# Substitutions in an antibody Fv against acyl carrier protein AcpXL

The target is AcpXL from Luteibacter, an acyl carrier protein, and the sequence used may be one domain of it. The site is a helical stretch of mixed acidic and hydrophobic residues, together with nearby loops. All structures and binding effects described here are computed, not measured.

Target sequence: MNVSPLADHVGEQIIAIVARQTHVEPASLVPEATLKDLGISSLDAIELIFELEEHFDIHFPDEGANFESDSVGHLISAVQAALTAQSGHTGTVV

Starting Fv: VH: QVQLVQSGAEVKKPGSSVKVSCKASGGSLSRLALSWVRQAPGQGLEWMGGIITIFGRTNYAQKFQGRVTITADESTSTAYMELSSLRSEDTAVYYCARIAVSRRSGRPFDIWGQGTMVTVSS VL: DIQMTQSPSTLSASVGDRVTITCRASQSIRSYLAWYQQKPGKAPKLLIYKASNLQSGVPSRFSGSGSGTEFTLTISSLQPDDFATYYCQQSYNTLATFGGGTKVEIK

Computed backbone of the complex, before any changes:
């Protein structure tokens, strides 16, 4: 199931990572579901931060890394925002 | 390599408080999960509580709820555990330890401070 | 809280013996189980993480097994350096708990 390189693929990868790390069924990871309501603990959440940073080669700001109460959709948006910020930084036109 | 270095031994009177420090060297506190564990003479390990610094989130064992406060000061890379209303049964070695939270580690306490002896006596 | 029951509390053994220590959780902790060694006057030292993974620098005579509620630490051939106290610890949730410990003594 290959989709366009960036937007579709990121969401699928995040859902796979969250499901693997937290043992939550992938089908329950709908955009409006919050990590807290899925039973994802604060230890799960900090592990997710580090796993996402490693997988996508990104760095969340300490402030922006506080997604314990955020939704799956917000998590995906945060990763995409971090990817865009790093791409813009490294892609500065000469 | 992160190392955890704790403050020195203390002798306290009953009813007073103790504040033990745990300094992280070779790394930042901003993204640490730390626990405090104590061990009375001849006894086993007893988890007291912990802090996840990026969230500012503390969790305490029910036995210590209301007497223990765990904090972190990122500017000095130092965490603190304060235990109030001390009793003789609080005489113990107090450890800080890092919880490993990456690469599917299973959350072991992989780095320990050297321990701080706290003696509570009249 | 998740109760961790460790057995035996004390074990007498000779150098060369195979030693087995058991840890049982009051509910499933999957593989969120660690084993520690502690010698008198020293901080605990991590031996096994995630039930069965050997920590770097730990001799291969140590092994861990189990998942769910029952876990075992094995020392295949006891050495003089192995006389110590051993603890299991769960980290499945934010309220970590330790087993009561197993003191391994010279027979």
């Amino acid at each position: 199931m290959n989709v366009s390189p960036l937007a579709d693929h990121v969401g699928e990868q995040i859902i796979a990572i969250v499901a693997r790390q937290t043992h939550v069924e992938p089908a329950s990871l709908v955009p409006e579901a919050t990590l807290k309501d899925l039973g994802i603990s604060s230890l799960d959440a900090i592990e997710l931060i580090f796993e996402l940073e490693e997988h996508f080669d990104i760095h969340f700001p300490d402030e922006g890394a506080n997604f314990e109460s955020d939704s799956v959709g917000h998590l995906i948006s945060a990763v995409q925002a971090a990817l865009t910020a790093q791409s813009g930084h490294t892609g500065t036109v000469v | 390599q992160v190392q955890l270095v704790q403050s020195g031994a203390e002798v306290k009177k009953p009813g007073s408080s103790v504040k033990v420090s745990c300094k992280a060297s070779g790394g930042s506190l901003s993204r640490l999960a730390l626990s405090w564990v104590r061990q009375a003479p001849g006894q086993g390990l007893e988890w007291m509580g912990g802090i996840i610094t990026i969230f500012g989130r503390t969790n305490y064992a029910q036995k210590f709820q209301g007497r223990v406060t765990i904090t972190a000061d990122e500017s000095t890379s130092t965490a603190y555990m304060e235990l109030s209303s001390l009793r003789s049964e609080d005489t113990a070695v107090y450890y800080c330890a890092r919880i490993a939270v990456s690469r599917r580690s299973g959350r072991p306490f992989d780095i320990w401070g050297q321990g701080t002896m706290v003696t509570v006596s009249s | 809280d998740i109760q961790m029951t460790q057995s035996p509390s004390t074990l007498s053994a000779s150098v060369g013996d195979r030693v087995t220590i058991t840890c049982r959780a009051s509910q499933s902790i999957r593989s969120y189980l660690a084993w520690y060694q502690q010698k008198p006057g020293k901080a605990p030292k991590l031996l096994i993480y995630k039930a069965s993974n050997l920590q770097s620098g730990v001799p291969s005579r140590f092994s861990g097994s189990g998942s769910g509620t029952e876990f075992t630490l094995t020392i295949s051939s006891l050495q003089p350096d192995d006389f110590a106290t051993y603890y299991c610890q769960q980290s499945y949730n934010t309220l970590a708990t330790f087993g009561g410990g197993t003191k391994v003594e010279i027979k």

Numbering runs sequentially along each chain, without an antibody numbering scheme. Each round is compared with the parent sequence, the best design up to that point.

## Round 1: heavy-chain Arg104Tyr

Arg104Tyr leaves predicted binding essentially unchanged. The arginine, in CDR-H3, lies near the like-charged target Arg20, while tyrosine finds no stable partner. Heavy-chain Arg103 gains contact with target Gln21, but neither this nor removing the possible repulsion seems to matter much.

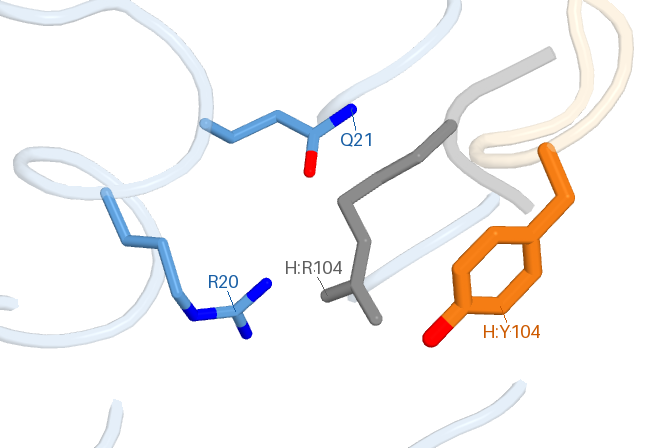
Heavy-chain Arg104Tyr near target Arg20 and Gln21, with the old side chain gray, the new one orange and target residues blue. Throughout, dashed lines are the polar contacts of just the one model drawn; the discussion ignores those that don't recur across predictions.

## Round 2: heavy-chain Arg31Tyr, Ile52Asn and Arg104Asp; light-chain Tyr32Arg

Predicted binding is greatly reduced, and the complex cannot be modelled reliably. In the parent, heavy-chain Arg31 of CDR-H1 forms salt bridges with target Glu53 and Asp62, rests on Phe50 and hydrogen-bonds to the Phe60 backbone. Heavy-chain Ile52 of CDR-H2 sits against target Ser42, Leu43 and Ile46. Losing that charge and hydrophobic fit probably costs more than changing the other, peripheral positions.

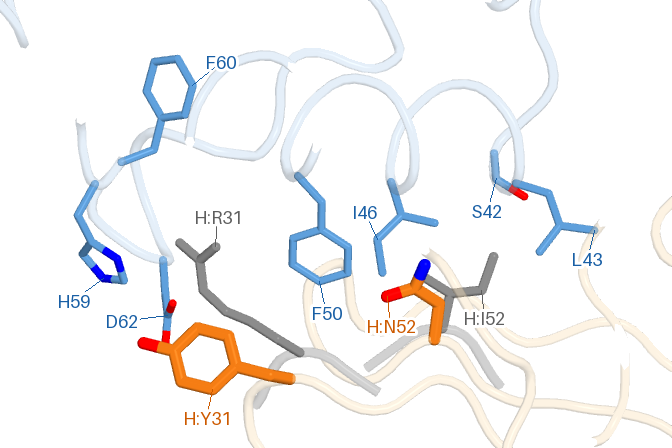
Heavy-chain Arg31Tyr and Ile52Asn overlaid on the parent complex, with target Leu43, Ile46, Phe50 and Asp62.

## Round 3: light-chain Tyr32Lys

With Tyr32Lys, predicted binding stays about the same. This CDR-L1 tyrosine only grazes target Gln21 and His23, and lysine only grazes Glu47. Heavy-chain Arg103 reaches target Gln21 and heavy-chain Arg104 pairs with target Glu54, without evident benefit.

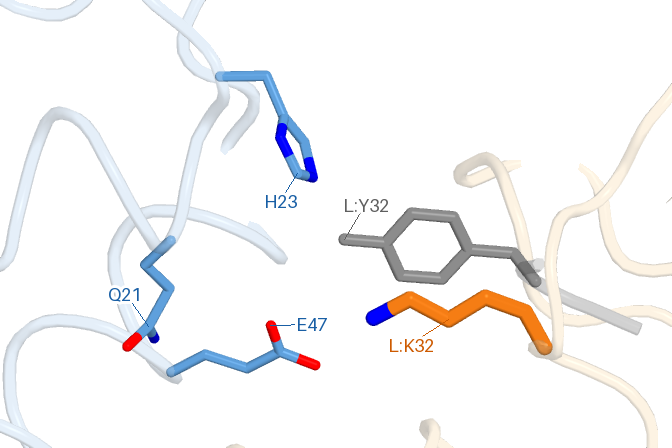
Light-chain Tyr32Lys with target Gln21, His23 and Glu47.

## Round 4: heavy-chain Arg31Glu, Ile54Leu, Phe55Met and Arg107Trp

These substitutions sharply reduce predicted binding, leaving no dependable model. Ile54 and Phe55 in CDR-H2 had covered the hydrophobic surface around target Ile46. Arg107 in CDR-H3 had formed salt bridges with target Asp44 and Glu47. Removing it while reversing the charge at heavy-chain position 31 plausibly suits this acidic site poorly.

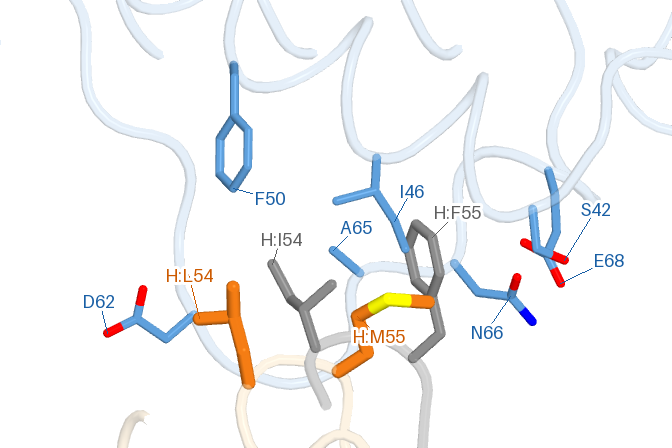
Heavy-chain Phe55Met and Ile54Leu with target Ser42, Ile46, Ala65 and Asn66.

## Round 5: heavy-chain Ile52Leu; light-chain Tyr32Trp

Predicted binding is much reduced, and the Fv's placement becomes uncertain. Leucine branches differently from isoleucine against target Leu43 and Ile46, while tryptophan adds bulk near target Gln21 and His23. Either could disturb the fit.

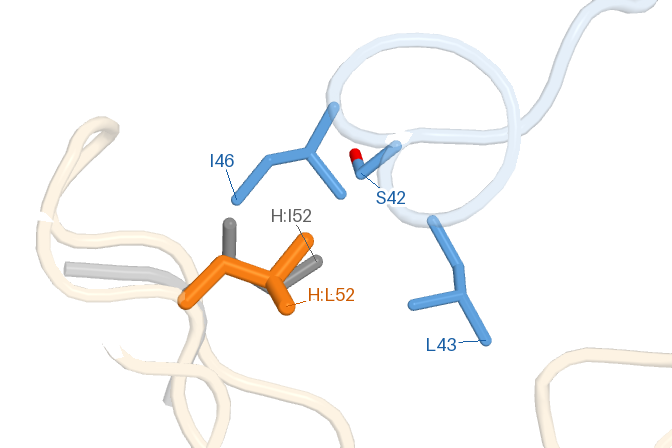
Heavy-chain Ile52Leu with target Ser42, Leu43 and Ile46.

## Round 6: heavy-chain Phe55Leu and Phe109Leu

This pair reduces predicted binding. Leu55 keeps target Ser42, Ile46 and Ile49 but loses Ala45 and Asn66. Heavy-chain Ser30 gains contact with target Asp62, while heavy-chain Arg31 loses its packing with target Phe50, as does light-chain Arg30 with target His23. Heavy-chain position 109, in CDR-H3, has no stable target contact either way, so any effect there is presumably indirect.

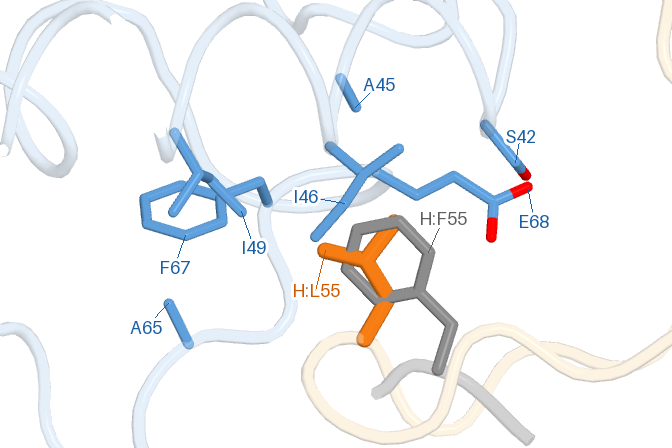
Heavy-chain Phe55Leu with target Ser42, Ala45, Ile46 and Ile49.

## Round 7: heavy-chain Ile52Met and Arg103Asn

A large reduction in predicted binding follows, with no trustworthy structure. Methionine is more flexible than the isoleucine that fits against target Leu43 and Ile46, and asparagine cannot reproduce the salt bridge from heavy-chain Arg103 to target Glu54. Both may contribute.

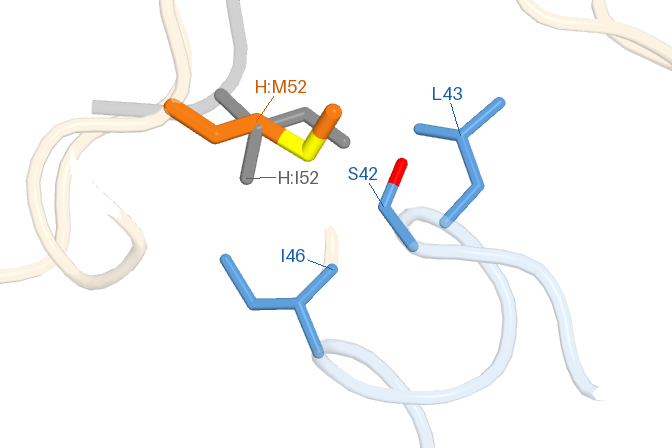
Heavy-chain Ile52Met with target Ser42, Leu43 and Ile46.

## Round 8: heavy-chain Ser30Lys, Ile54Arg and Arg104Tyr; light-chain Arg30Asn

Predicted binding is strongly reduced, and no clear binding mode emerges. Arg104Tyr was neutral alone, which points toward the others. Heavy-chain Ile54Arg puts a charge where isoleucine met target Ile46 and Ala65, and Ser30Lys adds length beside target Asp62. The light-chain substitution removes the arginine that hydrogen-bonded to target His23.

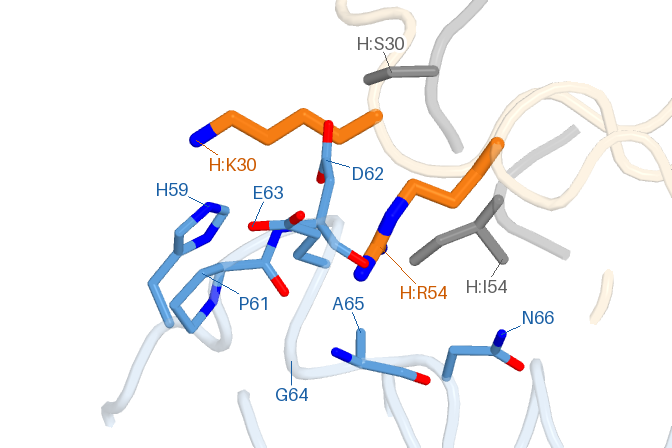
Heavy-chain Ile54Arg and Ser30Lys overlaid on the parent complex, with target Asp62, Ala65 and Asn66.

## Round 9: heavy-chain Arg31His and Arg103Leu

Together these greatly reduce predicted binding, and the modelled complex is unreliable. The arginines had paired with target Glu53, Asp62 and Glu54. Histidine is shorter and mostly neutral, and leucine is nonpolar, so lost charge pairing is a likely cause.

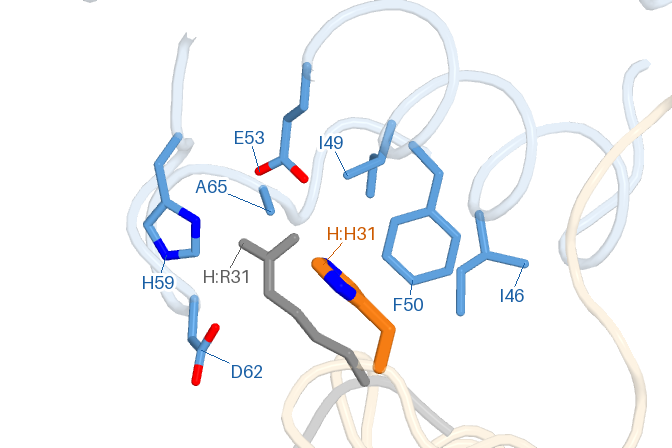
Heavy-chain Arg31His overlaid on the parent complex, with target Phe50, Glu53 and Asp62.

## Round 10: heavy-chain Ser30Ala, Asn59Ser and Arg107Tyr; light-chain Tyr32Ile

Predicted binding is severely reduced, with no convincing arrangement of the complex. Heavy-chain Arg107 is the leading suspect, since tyrosine cannot form its salt bridges with target Asp44 and Glu47. The other replaced residues only brush the target.

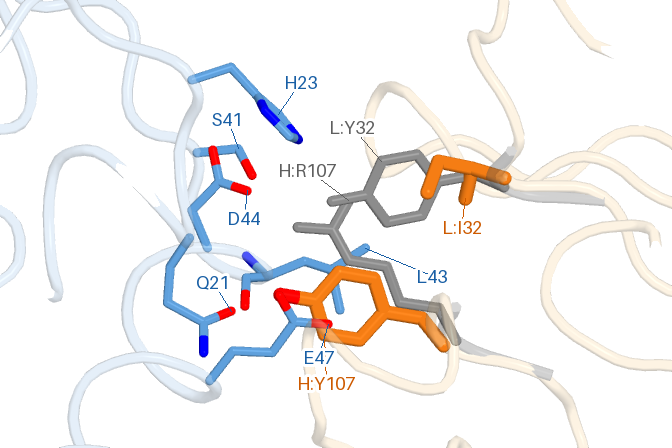
Heavy-chain Arg107Tyr and light-chain Tyr32Ile overlaid on the parent complex, with target His23, Leu43, Asp44 and Glu47.

## Round 11: heavy-chain Ala33Val

Ala33Val improves predicted binding and joins the parent sequence. Alanine at this CDR-H1 position has no stable target contact, whereas valine reaches target Ile46, probably filling a small hydrophobic gap. Heavy-chain Ser30 and Arg31 also gain hydrogen bonds to target Asp62 and His59, respectively.

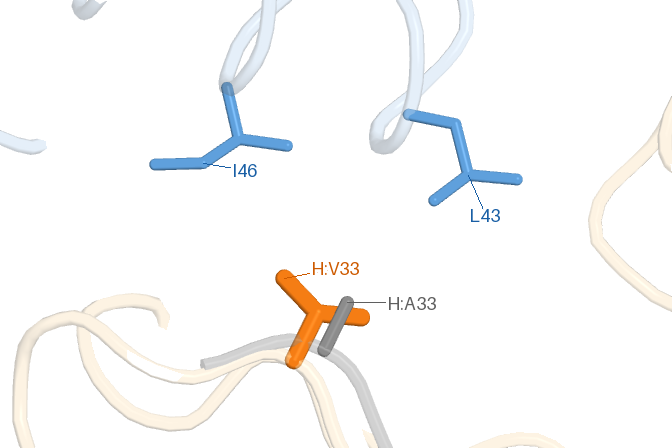
Heavy-chain Ala33Val with target Leu43 and Ile46.

## Round 12: heavy-chain Ile54Leu and Arg57Ala

Predicted binding is improved, and both substitutions are carried forward. In the current parent, Ile54 contacts target Asp62 and Ala65, and leucine adds Ile46. Alanine gives up the CDR-H2 salt bridge from Arg57 to target Glu68, which appears dispensable. Better hydrophobic coverage may explain the gain, though neither change is tested alone.

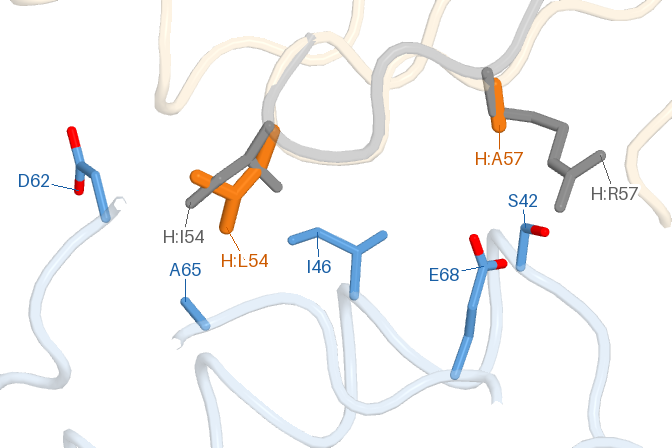
Heavy-chain Ile54Leu and Arg57Ala with target Ile46, Asp62, Ala65 and Glu68.

## Round 13: heavy-chain Phe55Leu, Gly56Asn and Arg104Pro; light-chain Thr94Asp

This set improves predicted binding and becomes the parent sequence. In CDR-L3, Thr94 had simply rested on target Leu43. Aspartate hydrogen-bonds to target Ser42 and the backbone of Ser42 and Leu43, plausibly capping the start of the helix, where exposed amides favor a negative charge.

Heavy-chain Leu55 covers less surface than phenylalanine but keeps target Ala45, Ile46 and Ile49 and gains a backbone-to-backbone hydrogen bond with Phe67. Heavy-chain Asn56 skims target Ala65 and Asn66, while Pro104 gives up the parent's salt bridge to target Glu54. The credit cannot be divided, and round 6 shows that Phe55Leu does not guarantee a gain.

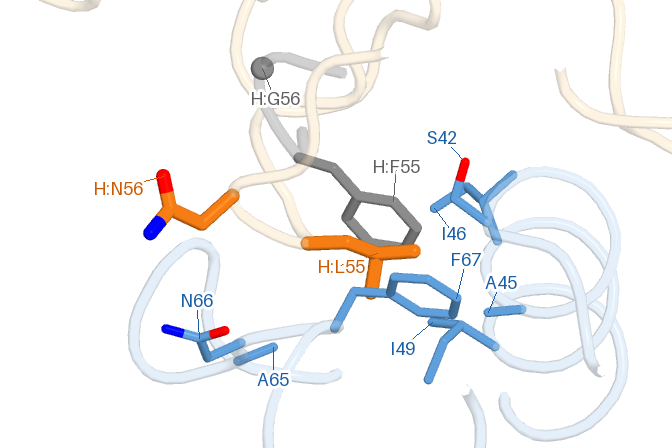
Heavy-chain Phe55Leu and Gly56Asn with target Ile46, Ile49, Asn66 and Phe67.

## Round 14: heavy-chain Arg31Leu, Ile52Leu, Leu54Tyr and Ala57Thr

Predicted binding is greatly reduced. Leu31 retains none of the arginine's contacts, and the hydrogen bonds from heavy-chain Ser30 and Leu55 also disappear. Tyr54 reaches target Ile49 and the Pro61 backbone, while Thr57 stays marginal. Leu52 keeps isoleucine's partners, so lost contact there does not readily explain round 5. Here, losing Arg31 is the likeliest cause.

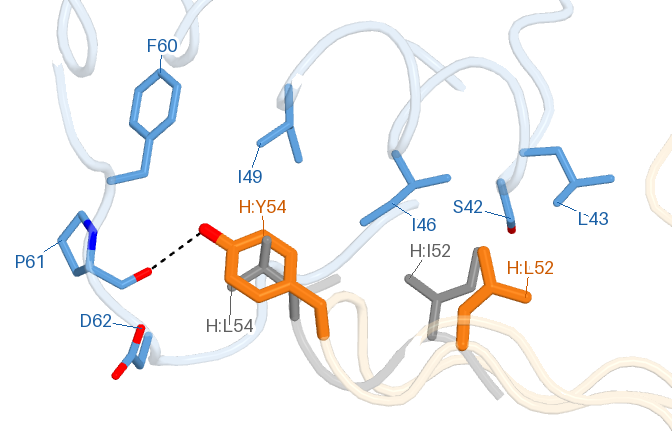
Heavy-chain Leu54Tyr and Ile52Leu with target Leu43, Ile46, Ile49 and Pro61.

## Round 15: heavy-chain Asn56Gly and Phe109Leu

With these substitutions, predicted binding is reduced. Glycine loses asparagine's faint contact with target Ala65 and Asn66, and heavy-chain Leu55 loses its hydrogen bond to target Phe67. Asn56 may therefore help shape the loop. However, Phe109Leu, again without stable target contact, also accompanied the decline in round 6.

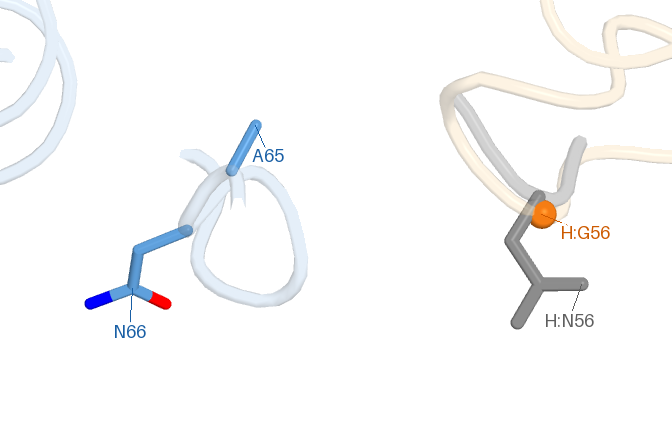
Heavy-chain Asn56Gly with target Ala65 and Asn66.

## What AcpXL wants from a binder

The best design comes from round 13, with greatly improved predicted binding over the start and a confidently modelled interface. It carries heavy-chain Ala33Val, Ile54Leu, Phe55Leu, Gly56Asn, Arg57Ala and Arg104Pro, plus light-chain Thr94Asp.

Final Fv: VH: QVQLVQSGAEVKKPGSSVKVSCKASGGSLSRLVLSWVRQAPGQGLEWMGGIITLLNATNYAQKFQGRVTITADESTSTAYMELSSLRSEDTAVYYCARIAVSRPSGRPFDIWGQGTMVTVSS VL: DIQMTQSPSTLSASVGDRVTITCRASQSIRSYLAWYQQKPGKAPKLLIYKASNLQSGVPSRFSGSGSGTEFTLTISSLQPDDFATYYCQQSYNDLATFGGGTKVEIK

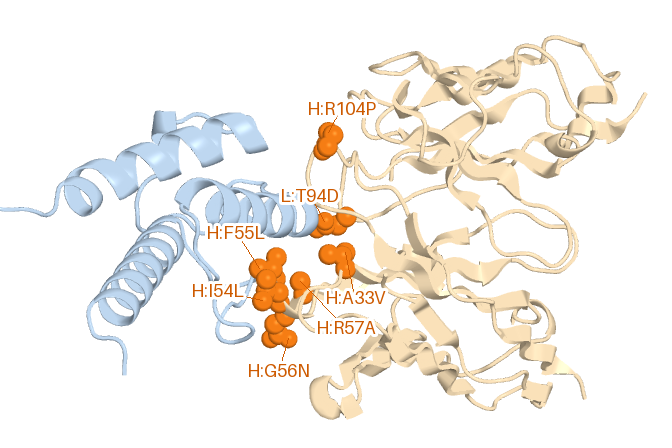
The final complex, with the target pale blue, the Fv pale orange and side chains that differ from the start as orange spheres.

The predictions favor aliphatic side chains over target Leu43, Ile46, Ile49 and Phe50, supplied by heavy-chain Val33, Ile52, Leu54, Leu55, Ile99 and Val101. Only Val33 shows its benefit in isolation.

Around this core, they favor arginines facing acids: heavy-chain Arg31 with target Glu53 and Asp62, Arg107 with Asp44 and Glu47, and Arg103 with Glu51 in the final model. Hydrogen bonds complete the interface, from light-chain Asp94 and heavy-chain Asn59 around target Ser42, and from light-chain Arg30 to target His23. Heavy-chain positions 57 and 104 can do without arginine.

The predictions argue against replacing heavy-chain Arg31, Ile52, Arg103, Arg107 or Phe109, and against a charge at heavy-chain position 54. Every such variant has reduced predicted binding, although each also carries other substitutions.